Designing an antibody Fv against a DUF3465 domain-containing protein from Verrucomicrobiota

Target sequence: MIINIGEYVHIIHRQLFQSDAQRHFVGTVEGHEGNLIRVKGYLFAMDSSHSQFVRREQLRTRIVALSDAVIVNVLPSHVKIDHITYTHRPNGDIHITDGTDWRFDITHL

Starting Fv, with its heavy chain (HC) and light chain (LC) each numbered sequentially: VH: EVQLVQSGAEVKKPGSSVKVSCKASGYTFTNYYIHWVRQAPGQGLEWIGEIEPVFGTPKYNQKFKDRATLTVDKSTSTAYMELSSLRSEDTAVYYCAREDNGPFYEGLDVWGQGTLVTVSS VL: DIQMTQSPSSVSASVGDRVTITCKASQSIIDELAWYQQKPGKSPKLLIYKALGPQSGVPSRFSDSGSGTDFTLTISSLQPEDFATYFCQQVFSDTWTFGGGTKVEIK

Co-folded model of the target and the binder:
Amino acid sequence: MIINIGEYVHIIHRQLFQSDAQRHFVGTVEGHEGNLIRVKGYLFAMDSSHSQFVRREQLRTRIVALSDAVIVNVLPSHVKIDHITYTHRPNGDIHITDGTDWRFDITHL
Amino acid sequence: EVQLVQSGAEVKKPGSSVKVSCKASGYTFTNYYIHWVRQAPGQGLEWIGEIEPVFGTPKYNQKFKDRATLTVDKSTSTAYMELSSLRSEDTAVYYCAREDNGPFYEGLDVWGQGTLVTVSS
Amino acid sequence: DIQMTQSPSSVSASVGDRVTITCKASQSIIDELAWYQQKPGKSPKLLIYKALGPQSGVPSRFSDSGSGTDFTLTISSLQPEDFATYFCQQVFSDTWTFGGGTKVEIK
Repeated sequence: MIINIGEYVHIIHRQLFQSDAQRHFVGTVEGHEGNLIRVKGYLFAMDSSHSQFVRREQLRTRIVALSDAVIVNVLPSHVKIDHITYTHRPNGDIHITDGTDWRFDITHL
Repeated sequence: EVQLVQSGAEVKKPGSSVKVSCKASGYTFTNYYIHWVRQAPGQGLEWIGEIEPVFGTPKYNQKFKDRATLTVDKSTSTAYMELSSLRSEDTAVYYCAREDNGPFYEGLDVWGQGTLVTVSS
Repeated sequence: DIQMTQSPSSVSASVGDRVTITCKASQSIIDELAWYQQKPGKSPKLLIYKALGPQSGVPSRFSDSGSGTDFTLTISSLQPEDFATYFCQQVFSDTWTFGGGTKVEIK
């Protein structure tokens, strides 16, 4: 997979067990080398007490190895990447939105 | 081998400044945040701040913001912490530490050996 | 700032004992907590990042539990090399804070 500098990405750590922590990273690609990408953005961690993803306040730069352990979704260039929020529906559906009419279903990821 | 090697122990007078170096080796310096943590004798650990190594952007514990200065030199893979207006309560071992940069980790996975700074009149 | 209250401050134990160390955060940190081991005269060593479990090379007798505000580090059968001071740390907020430490001493 070729991921370009300046693209927006939503990155999911694949769970090996259902009890594994659910962590997503959303940000902008700043560089790449081989199977490594450098991404600047925010971590979203599942708050198990409230069954909701919570964005960490810290803007971080991360090096991500593209492997079977992660899912990388390239987001459209029109997305307001700094405004990503999670919507949790009663039926178990999870979407991400940016405060516009754009949304991305991540329920089955 | 991934290592952080710090400068040697220092004895300082109250009101002076100290600058501690932390040289990284065995990894790509610009891929990892560097943190500074101190430990007074017989006491716990206290976070001073962090620095992003590409642009040299620091973030400080508010307690130290007026006296601490964190910098990096990418060309030598070295981080620096300067603490000014030293007082006797600043006597401590000062550590640099690397933040793990995996998408799922934020722990301090590699630590320097520590630098004892003694402030005495 | 998020305060991390660690207990007990020290414990005297024998080889083979089960040792439990607790860490309480002043507000929820979800699972953004790390545990460190520090032997006398040495730098701290990362043992466990709660979200992902123990670091490579950490013996299986070390385990952790909890979420939100209440966290526990357990050493199931204490070994001679485990006599050290243990610290918890939250990494949830912009200002990282450590617990006060728990010194594990041989009885």

All structures and binding effects here come from computation, not measurement.

The first design changes HC asparagine 31 to phenylalanine, in CDR-H1, where the asparagine rests against target Ile63. Is it at least as good as the starting Fv? Yes, it is predicted to surpass it, and becomes the current lead. The ring reaches target Leu36 as well as Ile63, and probably suits these hydrophobic neighbours better than a polar amide does.

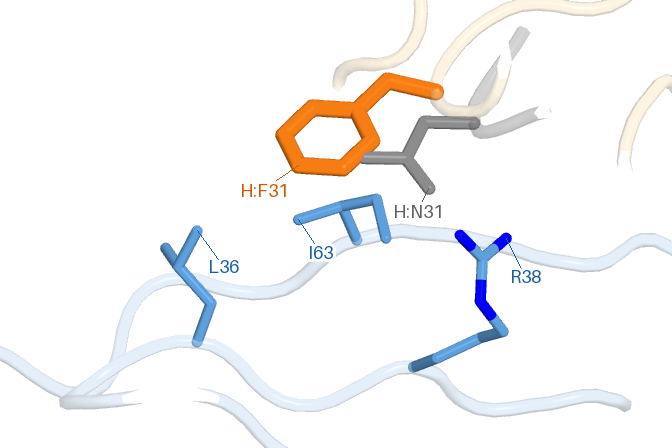
HC asparagine 31 (gray) to phenylalanine (orange), with target Leu36, Arg38 and Ile63 in blue. Each close-up shows one of several predicted models, with close polar atoms joined by dashes; the text counts only contacts that most of the models share.

In CDR-H3, HC Glu99 forms salt bridges with target Arg60 and Arg62. Is changing glutamate 99 to arginine deleterious? Yes, severely so in the prediction, and the mutation is dropped. No reliable pose emerges, but a positive charge facing two arginines would likely turn attraction into repulsion.

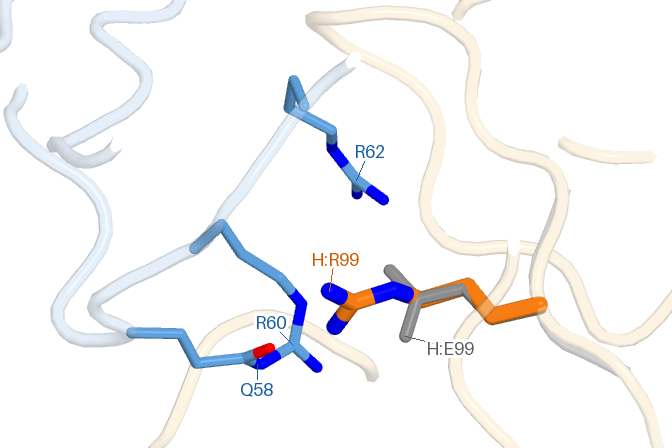
HC glutamate 99 to arginine, laid onto the earlier pose, with target Gln58, Arg60 and Arg62.

Now take HC tyrosine 33 to serine with HC phenylalanine 104 to methionine. The tyrosine lies against target Arg60 and hydrogen-bonds to the Thr61 backbone; the phenylalanine contacts target Ile12, His13, Arg23 and His24. Would this design outcompete the current lead? No, it is expected to lose badly. The model cannot place it reliably, and losing either ring could be responsible.

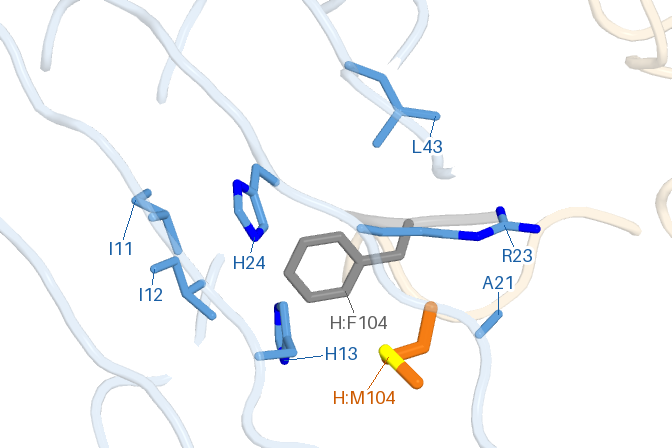
HC phenylalanine 104 to methionine, with target residues including Ile12, His13, Arg23 and His24.

Does HC tyrosine 33 to alanine, alone at that same spot beside target Arg60 and Thr61, strengthen binding? No, predicted binding is far weaker, and the tyrosine stays. There is no trustworthy pose to inspect, but a methyl group probably cannot replace the ring's broad contact with the arginine.

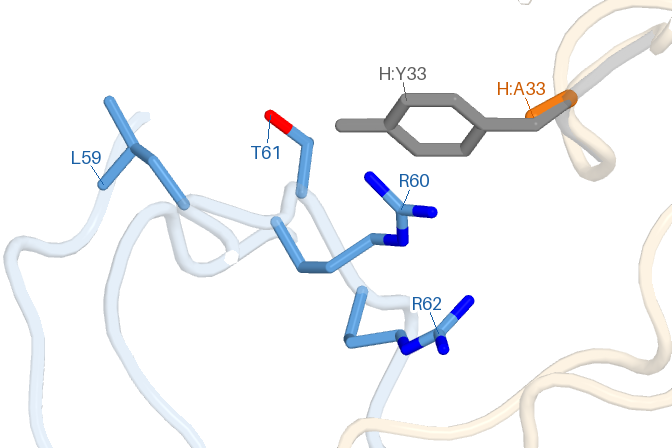
HC tyrosine 33 to alanine, laid onto the earlier pose, with target Leu59, Arg60, Thr61 and Arg62.

In CDR-H2, HC Phe55 only grazes target Glu30. If we change phenylalanine 55 to tyrosine, does the antibody hold on any differently? Yes, its modelled hold improves, making this the current lead. The tyrosine still only grazes Glu30. A hydroxyl may suit this polar edge, but the contacts offer no clear explanation.

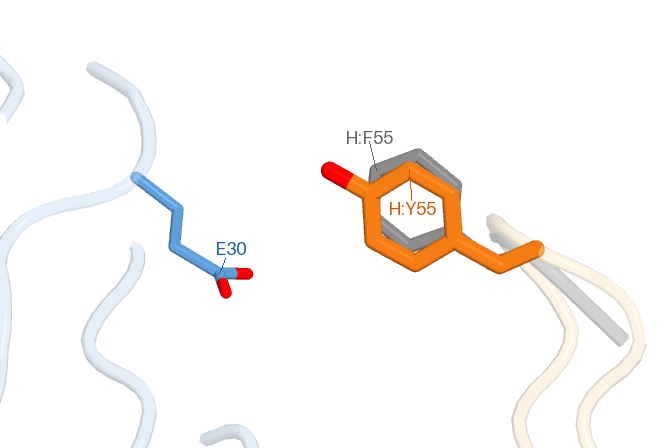
HC phenylalanine 55 to tyrosine, with target Glu30.

Consider HC glutamate 99 to aspartate with LC valine 91 to tyrosine. The glutamate pairs with target Arg60, while the valine, in CDR-L3, makes backbone hydrogen bonds to target Arg56 and Gln58. Does this design at least equal the current lead? No, it is predicted to fall far short. The salt bridge survives, but LC positions 91 and 93 lose their bonds to target Gln58. The bulky tyrosine may displace its loop, though the shorter acid could contribute.

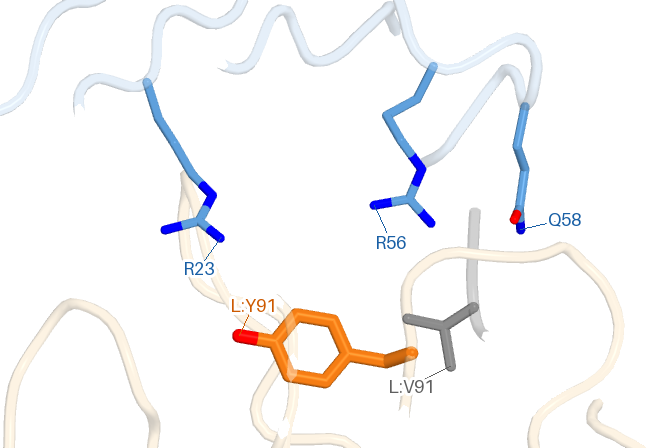
LC valine 91 to tyrosine, with target Arg23, Arg56 and Gln58.

HC Phe104 now touches target His13 and Arg23, and LC Tyr49, in the framework, hydrogen-bonds to that arginine. Is it harmful to change phenylalanine 104 to tryptophan and tyrosine 49 to glutamate? No, the computed effect is neutral, and the current lead stands. The tryptophan also reaches target Ile11, Ile12 and Arg62, while the glutamate finds no lasting partner, so a gain and a loss may cancel.

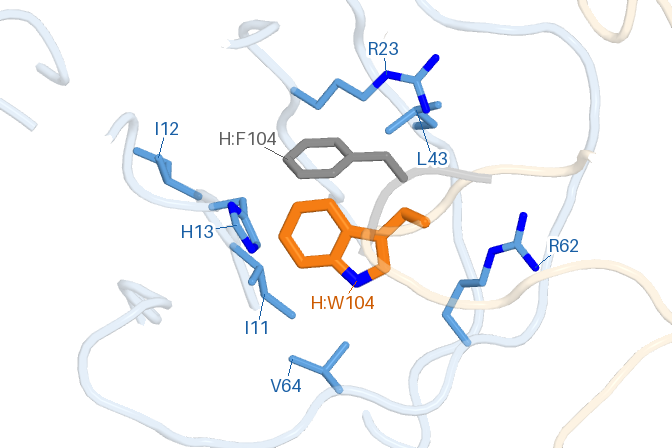
HC phenylalanine 104 to tryptophan, with target residues including Ile11, Ile12, His13, Arg23 and Arg62.

In CDR-L2, LC Ala51 brushes target Ala21 and Arg23. Would a design changing alanine 51 to lysine outcompete the current lead? Plausibly not; the prediction has them evenly matched, and alanine stays. The lysine makes no stable target contact and may simply point into solvent.

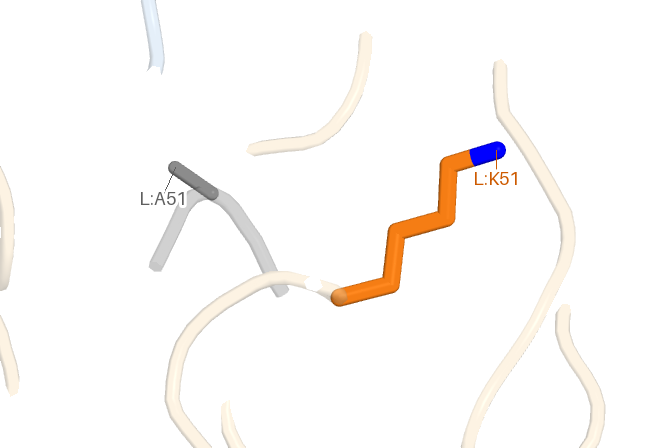
LC alanine 51 to lysine, with the old binder laid onto the new pose and no target residue close enough to draw.

HC Thr30 just reaches target Arg38, and HC Glu50 forms a salt bridge with target Arg60. Does changing threonine 30 to valine and glutamate 50 to proline strengthen binding? No, computed binding weakens, and neither is kept. Neither new residue engages the target. Proline may distort the backbone at the base of CDR-H2, but this pairing cannot isolate the cause.

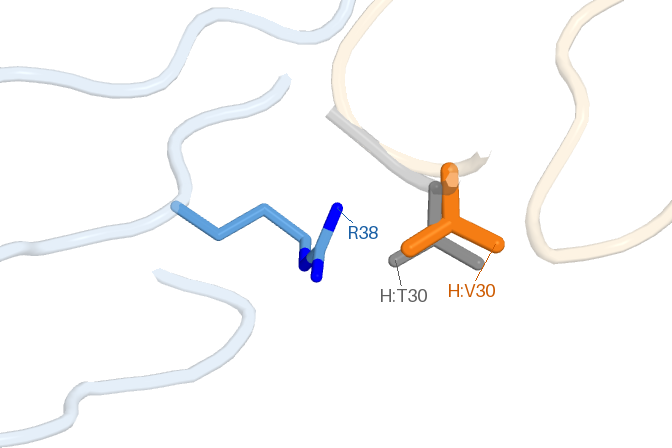
HC threonine 30 to valine, with target Arg38.

HC Gly107, in CDR-H3, has no persistent target contact. If we change glycine 107 to asparagine, is the hold any different? Yes, the modelled hold loosens, so glycine remains. The asparagine finds no partner either, but the pose shifts and CDR-L3 loses backbone bonds to target Glu57 and Gln58. Glycine's small size or flexibility probably helps CDR-H3 settle.

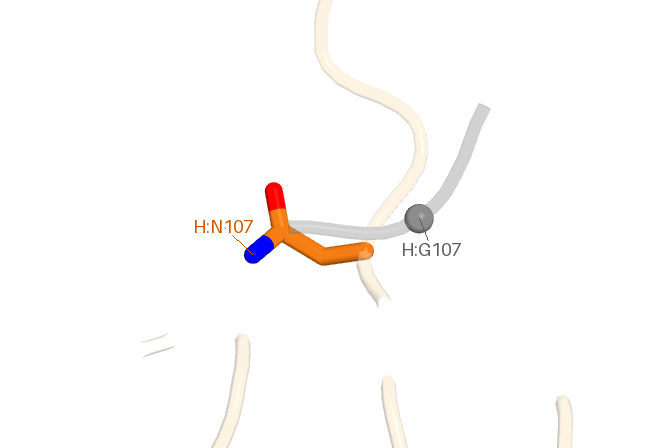
HC glycine 107 to asparagine, with no target residue close enough to draw.

In the same loop, take HC glycine 102 to aspartate and HC glutamate 106 to tyrosine, where neither old residue steadily touches the target in the current lead. Does this design measure up? Yes, it is predicted to do better, and becomes the current lead. HC Asp102 makes a backbone hydrogen bond to target Arg62, HC Tyr106 lies against target Leu43, Arg56 and Gln58, and HC Pro103 moves onto target Phe25, Arg62 and Val64. The loop seems to fit more closely, though neither mutation can take sole credit.

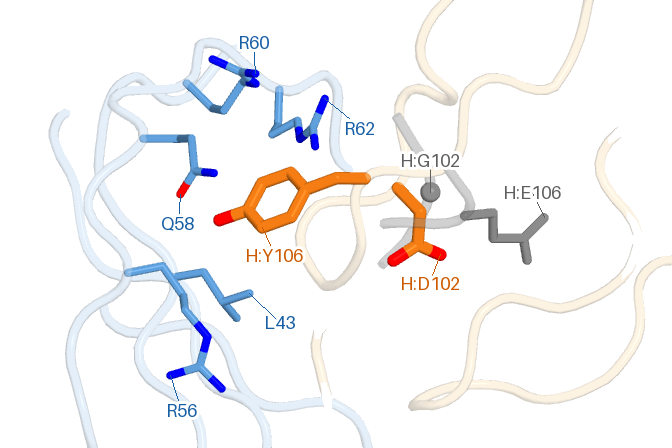
HC glutamate 106 to tyrosine and glycine 102 to aspartate, the old binder laid onto the new pose, with target Leu43, Arg56, Gln58, Arg60 and Arg62.

HC Phe31 covers target Leu36 and Ile63. Is changing phenylalanine 31 to leucine deleterious? Yes, predicted binding suffers, and the ring stays. Leucine touches Ile63 but misses Leu36, as asparagine did, suggesting that this position needs reach as well as hydrophobicity.

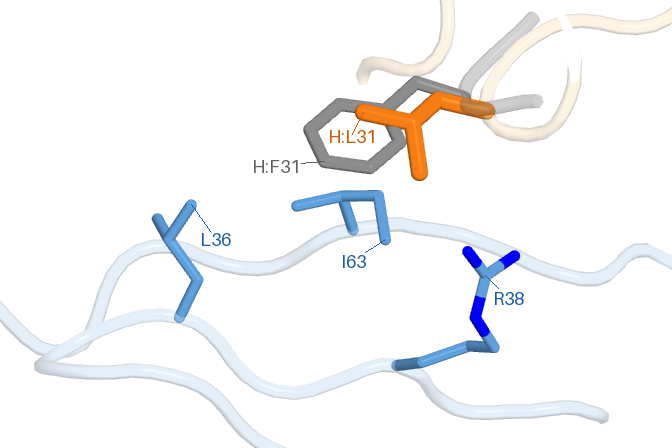
HC phenylalanine 31 to leucine, with target Leu36, Arg38 and Ile63.

Now combine HC glutamate 99 to aspartate with LC serine 93 to histidine. The glutamate bridges target Arg60 and Arg62, and the serine makes a backbone bond to target Gln58. Would this design beat the current lead? No, it is expected to lose. Aspartate keeps both salt bridges but no longer lies along Arg60, and histidine loses the Gln58 bond. Either loss could matter.

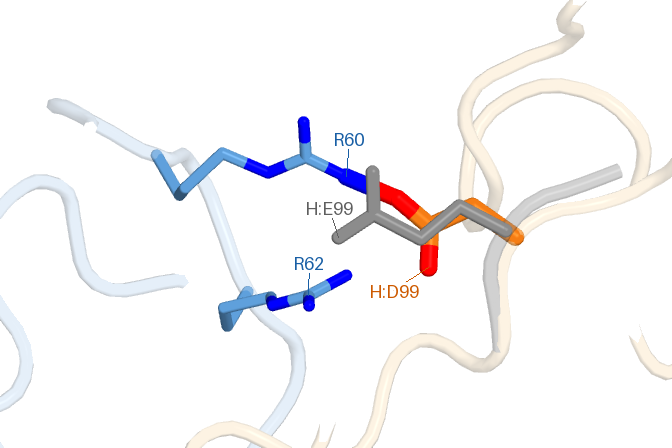
HC glutamate 99 to aspartate, with target Arg60 and Arg62.

HC Asn101 touches target Ile63 and bonds to its backbone, while HC Phe104 nestles among target Ile11, Ile12, His13, Arg23 and His24. Does changing asparagine 101 to glutamine and phenylalanine 104 to isoleucine tighten binding? No, it weakens in the model, and both are dropped. Glutamine keeps the backbone bond and adds a bond to target Arg62, but isoleucine only skims target Ala21 and Arg23. The vacated patch may be the cost, though the glutamine could also disturb the loop.

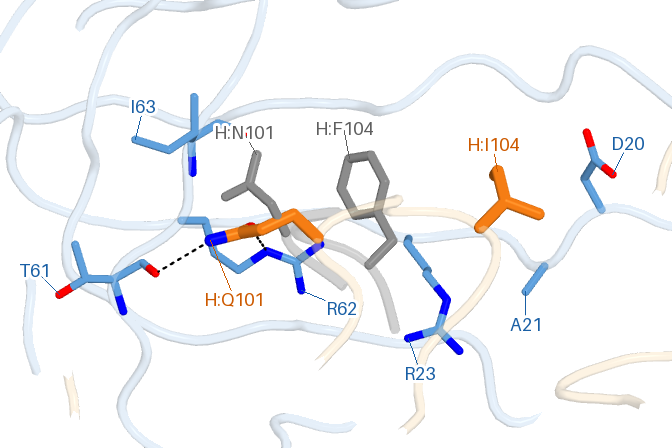
HC phenylalanine 104 to isoleucine and asparagine 101 to glutamine, the old binder laid onto the new pose, with target residues including Ala21, Arg23, Arg62 and Ile63.

Suppose we change that same HC phenylalanine 104 to glutamine, along with HC valine 54 to glutamine, where the valine lightly touches target Arg38. Does the hold change? Not really; it is predicted to be about the same, so neither is adopted. HC Gln54 hydrogen-bonds to target Arg38, and HC Gln104 retains target His13 and Arg23, including a backbone bond to the latter. The new bond may offset the reduced packing.

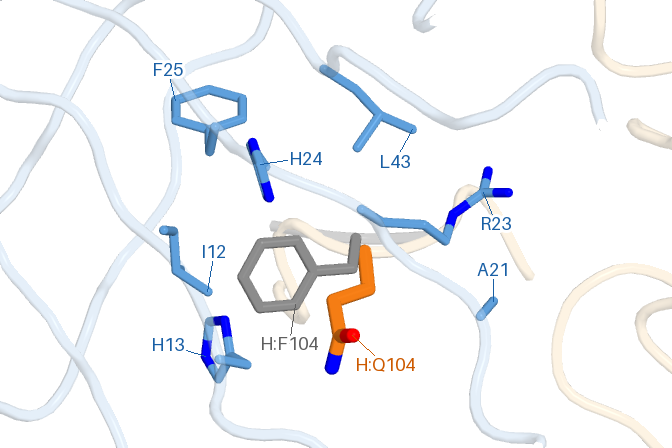
HC phenylalanine 104 to glutamine, with target residues including Ile12, His13, Arg23 and His24.

HC Tyr33 rests on target Arg60 and Thr61 and bonds to the latter's backbone. Does a design changing tyrosine 33 to phenylalanine keep up with the current lead? Yes, it matches it in the prediction, without replacing it. The packing persists and the hydroxyl's bond goes, while HC Glu52 gains a bond to target Thr61. Set beside alanine, this suggests that the ring matters most.

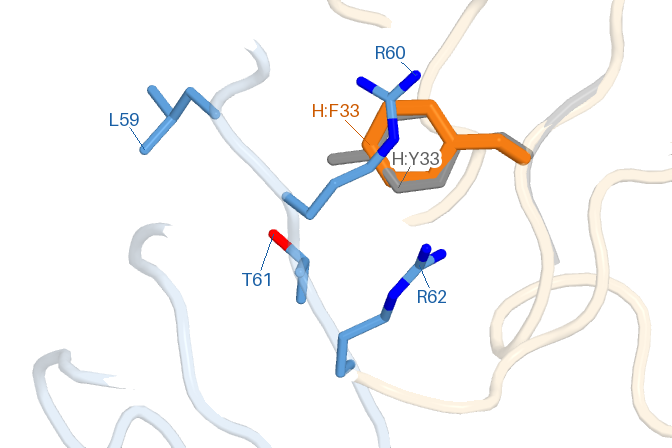
HC tyrosine 33 to phenylalanine, with target Leu59, Arg60, Thr61 and Arg62.

HC Glu50 pairs with target Arg60. Is changing glutamate 50 to alanine harmful? No, it is computed to be neutral, and the current lead stands. Alanine makes no lasting target contact, so this salt bridge looks dispensable, perhaps because HC Glu99 also serves that arginine. The earlier setback therefore more likely came from the proline itself or the accompanying valine.

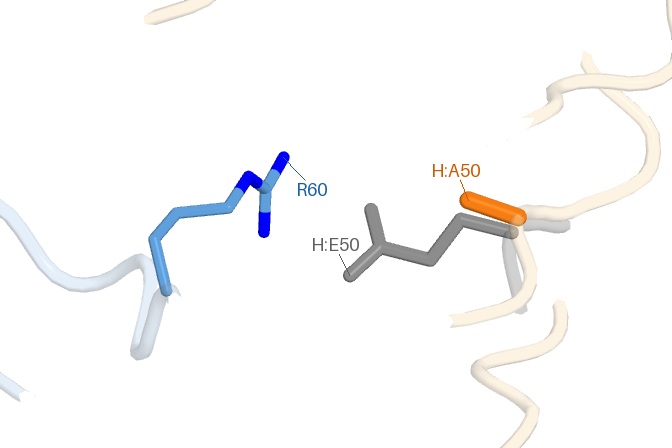
HC glutamate 50 to alanine, with target Arg60.

The best design overall carries four HC mutations: asparagine 31 to phenylalanine, phenylalanine 55 to tyrosine, glycine 102 to aspartate and glutamate 106 to tyrosine. It is predicted to bind far better than the starting Fv.

Its sequence: VH: EVQLVQSGAEVKKPGSSVKVSCKASGYTFTFYYIHWVRQAPGQGLEWIGEIEPVYGTPKYNQKFKDRATLTVDKSTSTAYMELSSLRSEDTAVYYCAREDNDPFYYGLDVWGQGTLVTVSS VL: DIQMTQSPSSVSASVGDRVTITCKASQSIIDELAWYQQKPGKSPKLLIYKALGPQSGVPSRFSDSGSGTDFTLTISSLQPEDFATYFCQQVFSDTWTFGGGTKVEIK

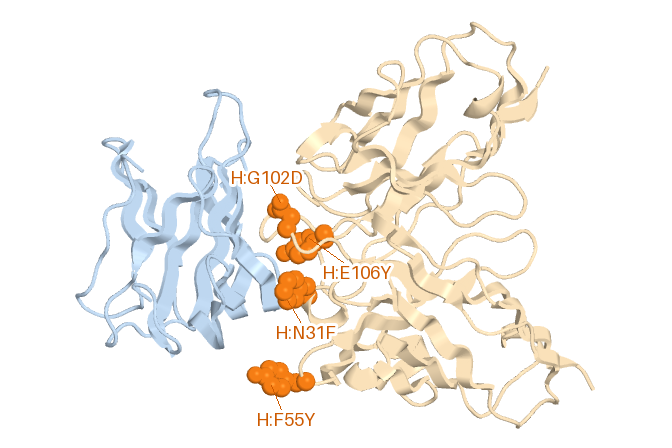
The whole final complex, with the target pale blue, the binder pale orange and side chains that differ from the start as orange spheres.

So what does this target want? The predictions favor acids and aromatic rings against its arginine-rich face. HC Glu99 pairs with target Arg60 and Arg62, and LC Asp31 and Glu32, never varied here, pair with target Arg23 and Arg56. Rings are favored at HC 31, spanning target Leu36 and Ile63, and at HC 33, against target Arg60. Tyrosine is preferred at HC 55, as is the combination of HC Asp102 and Tyr106. HC Phe104 covers the patch around target His13 and Arg23, although tryptophan and glutamine are each tolerated alongside another mutation.

The predictions argue against arginine at HC 99, a small side chain at HC 33 and asparagine in place of HC Gly107. Less certainly, because the mutations come in pairs, they disfavor aspartate at HC 99, proline at HC 50, isoleucine at HC 104, and bulkier residues at LC 91 and 93, where the best design makes backbone bonds to target Gln58.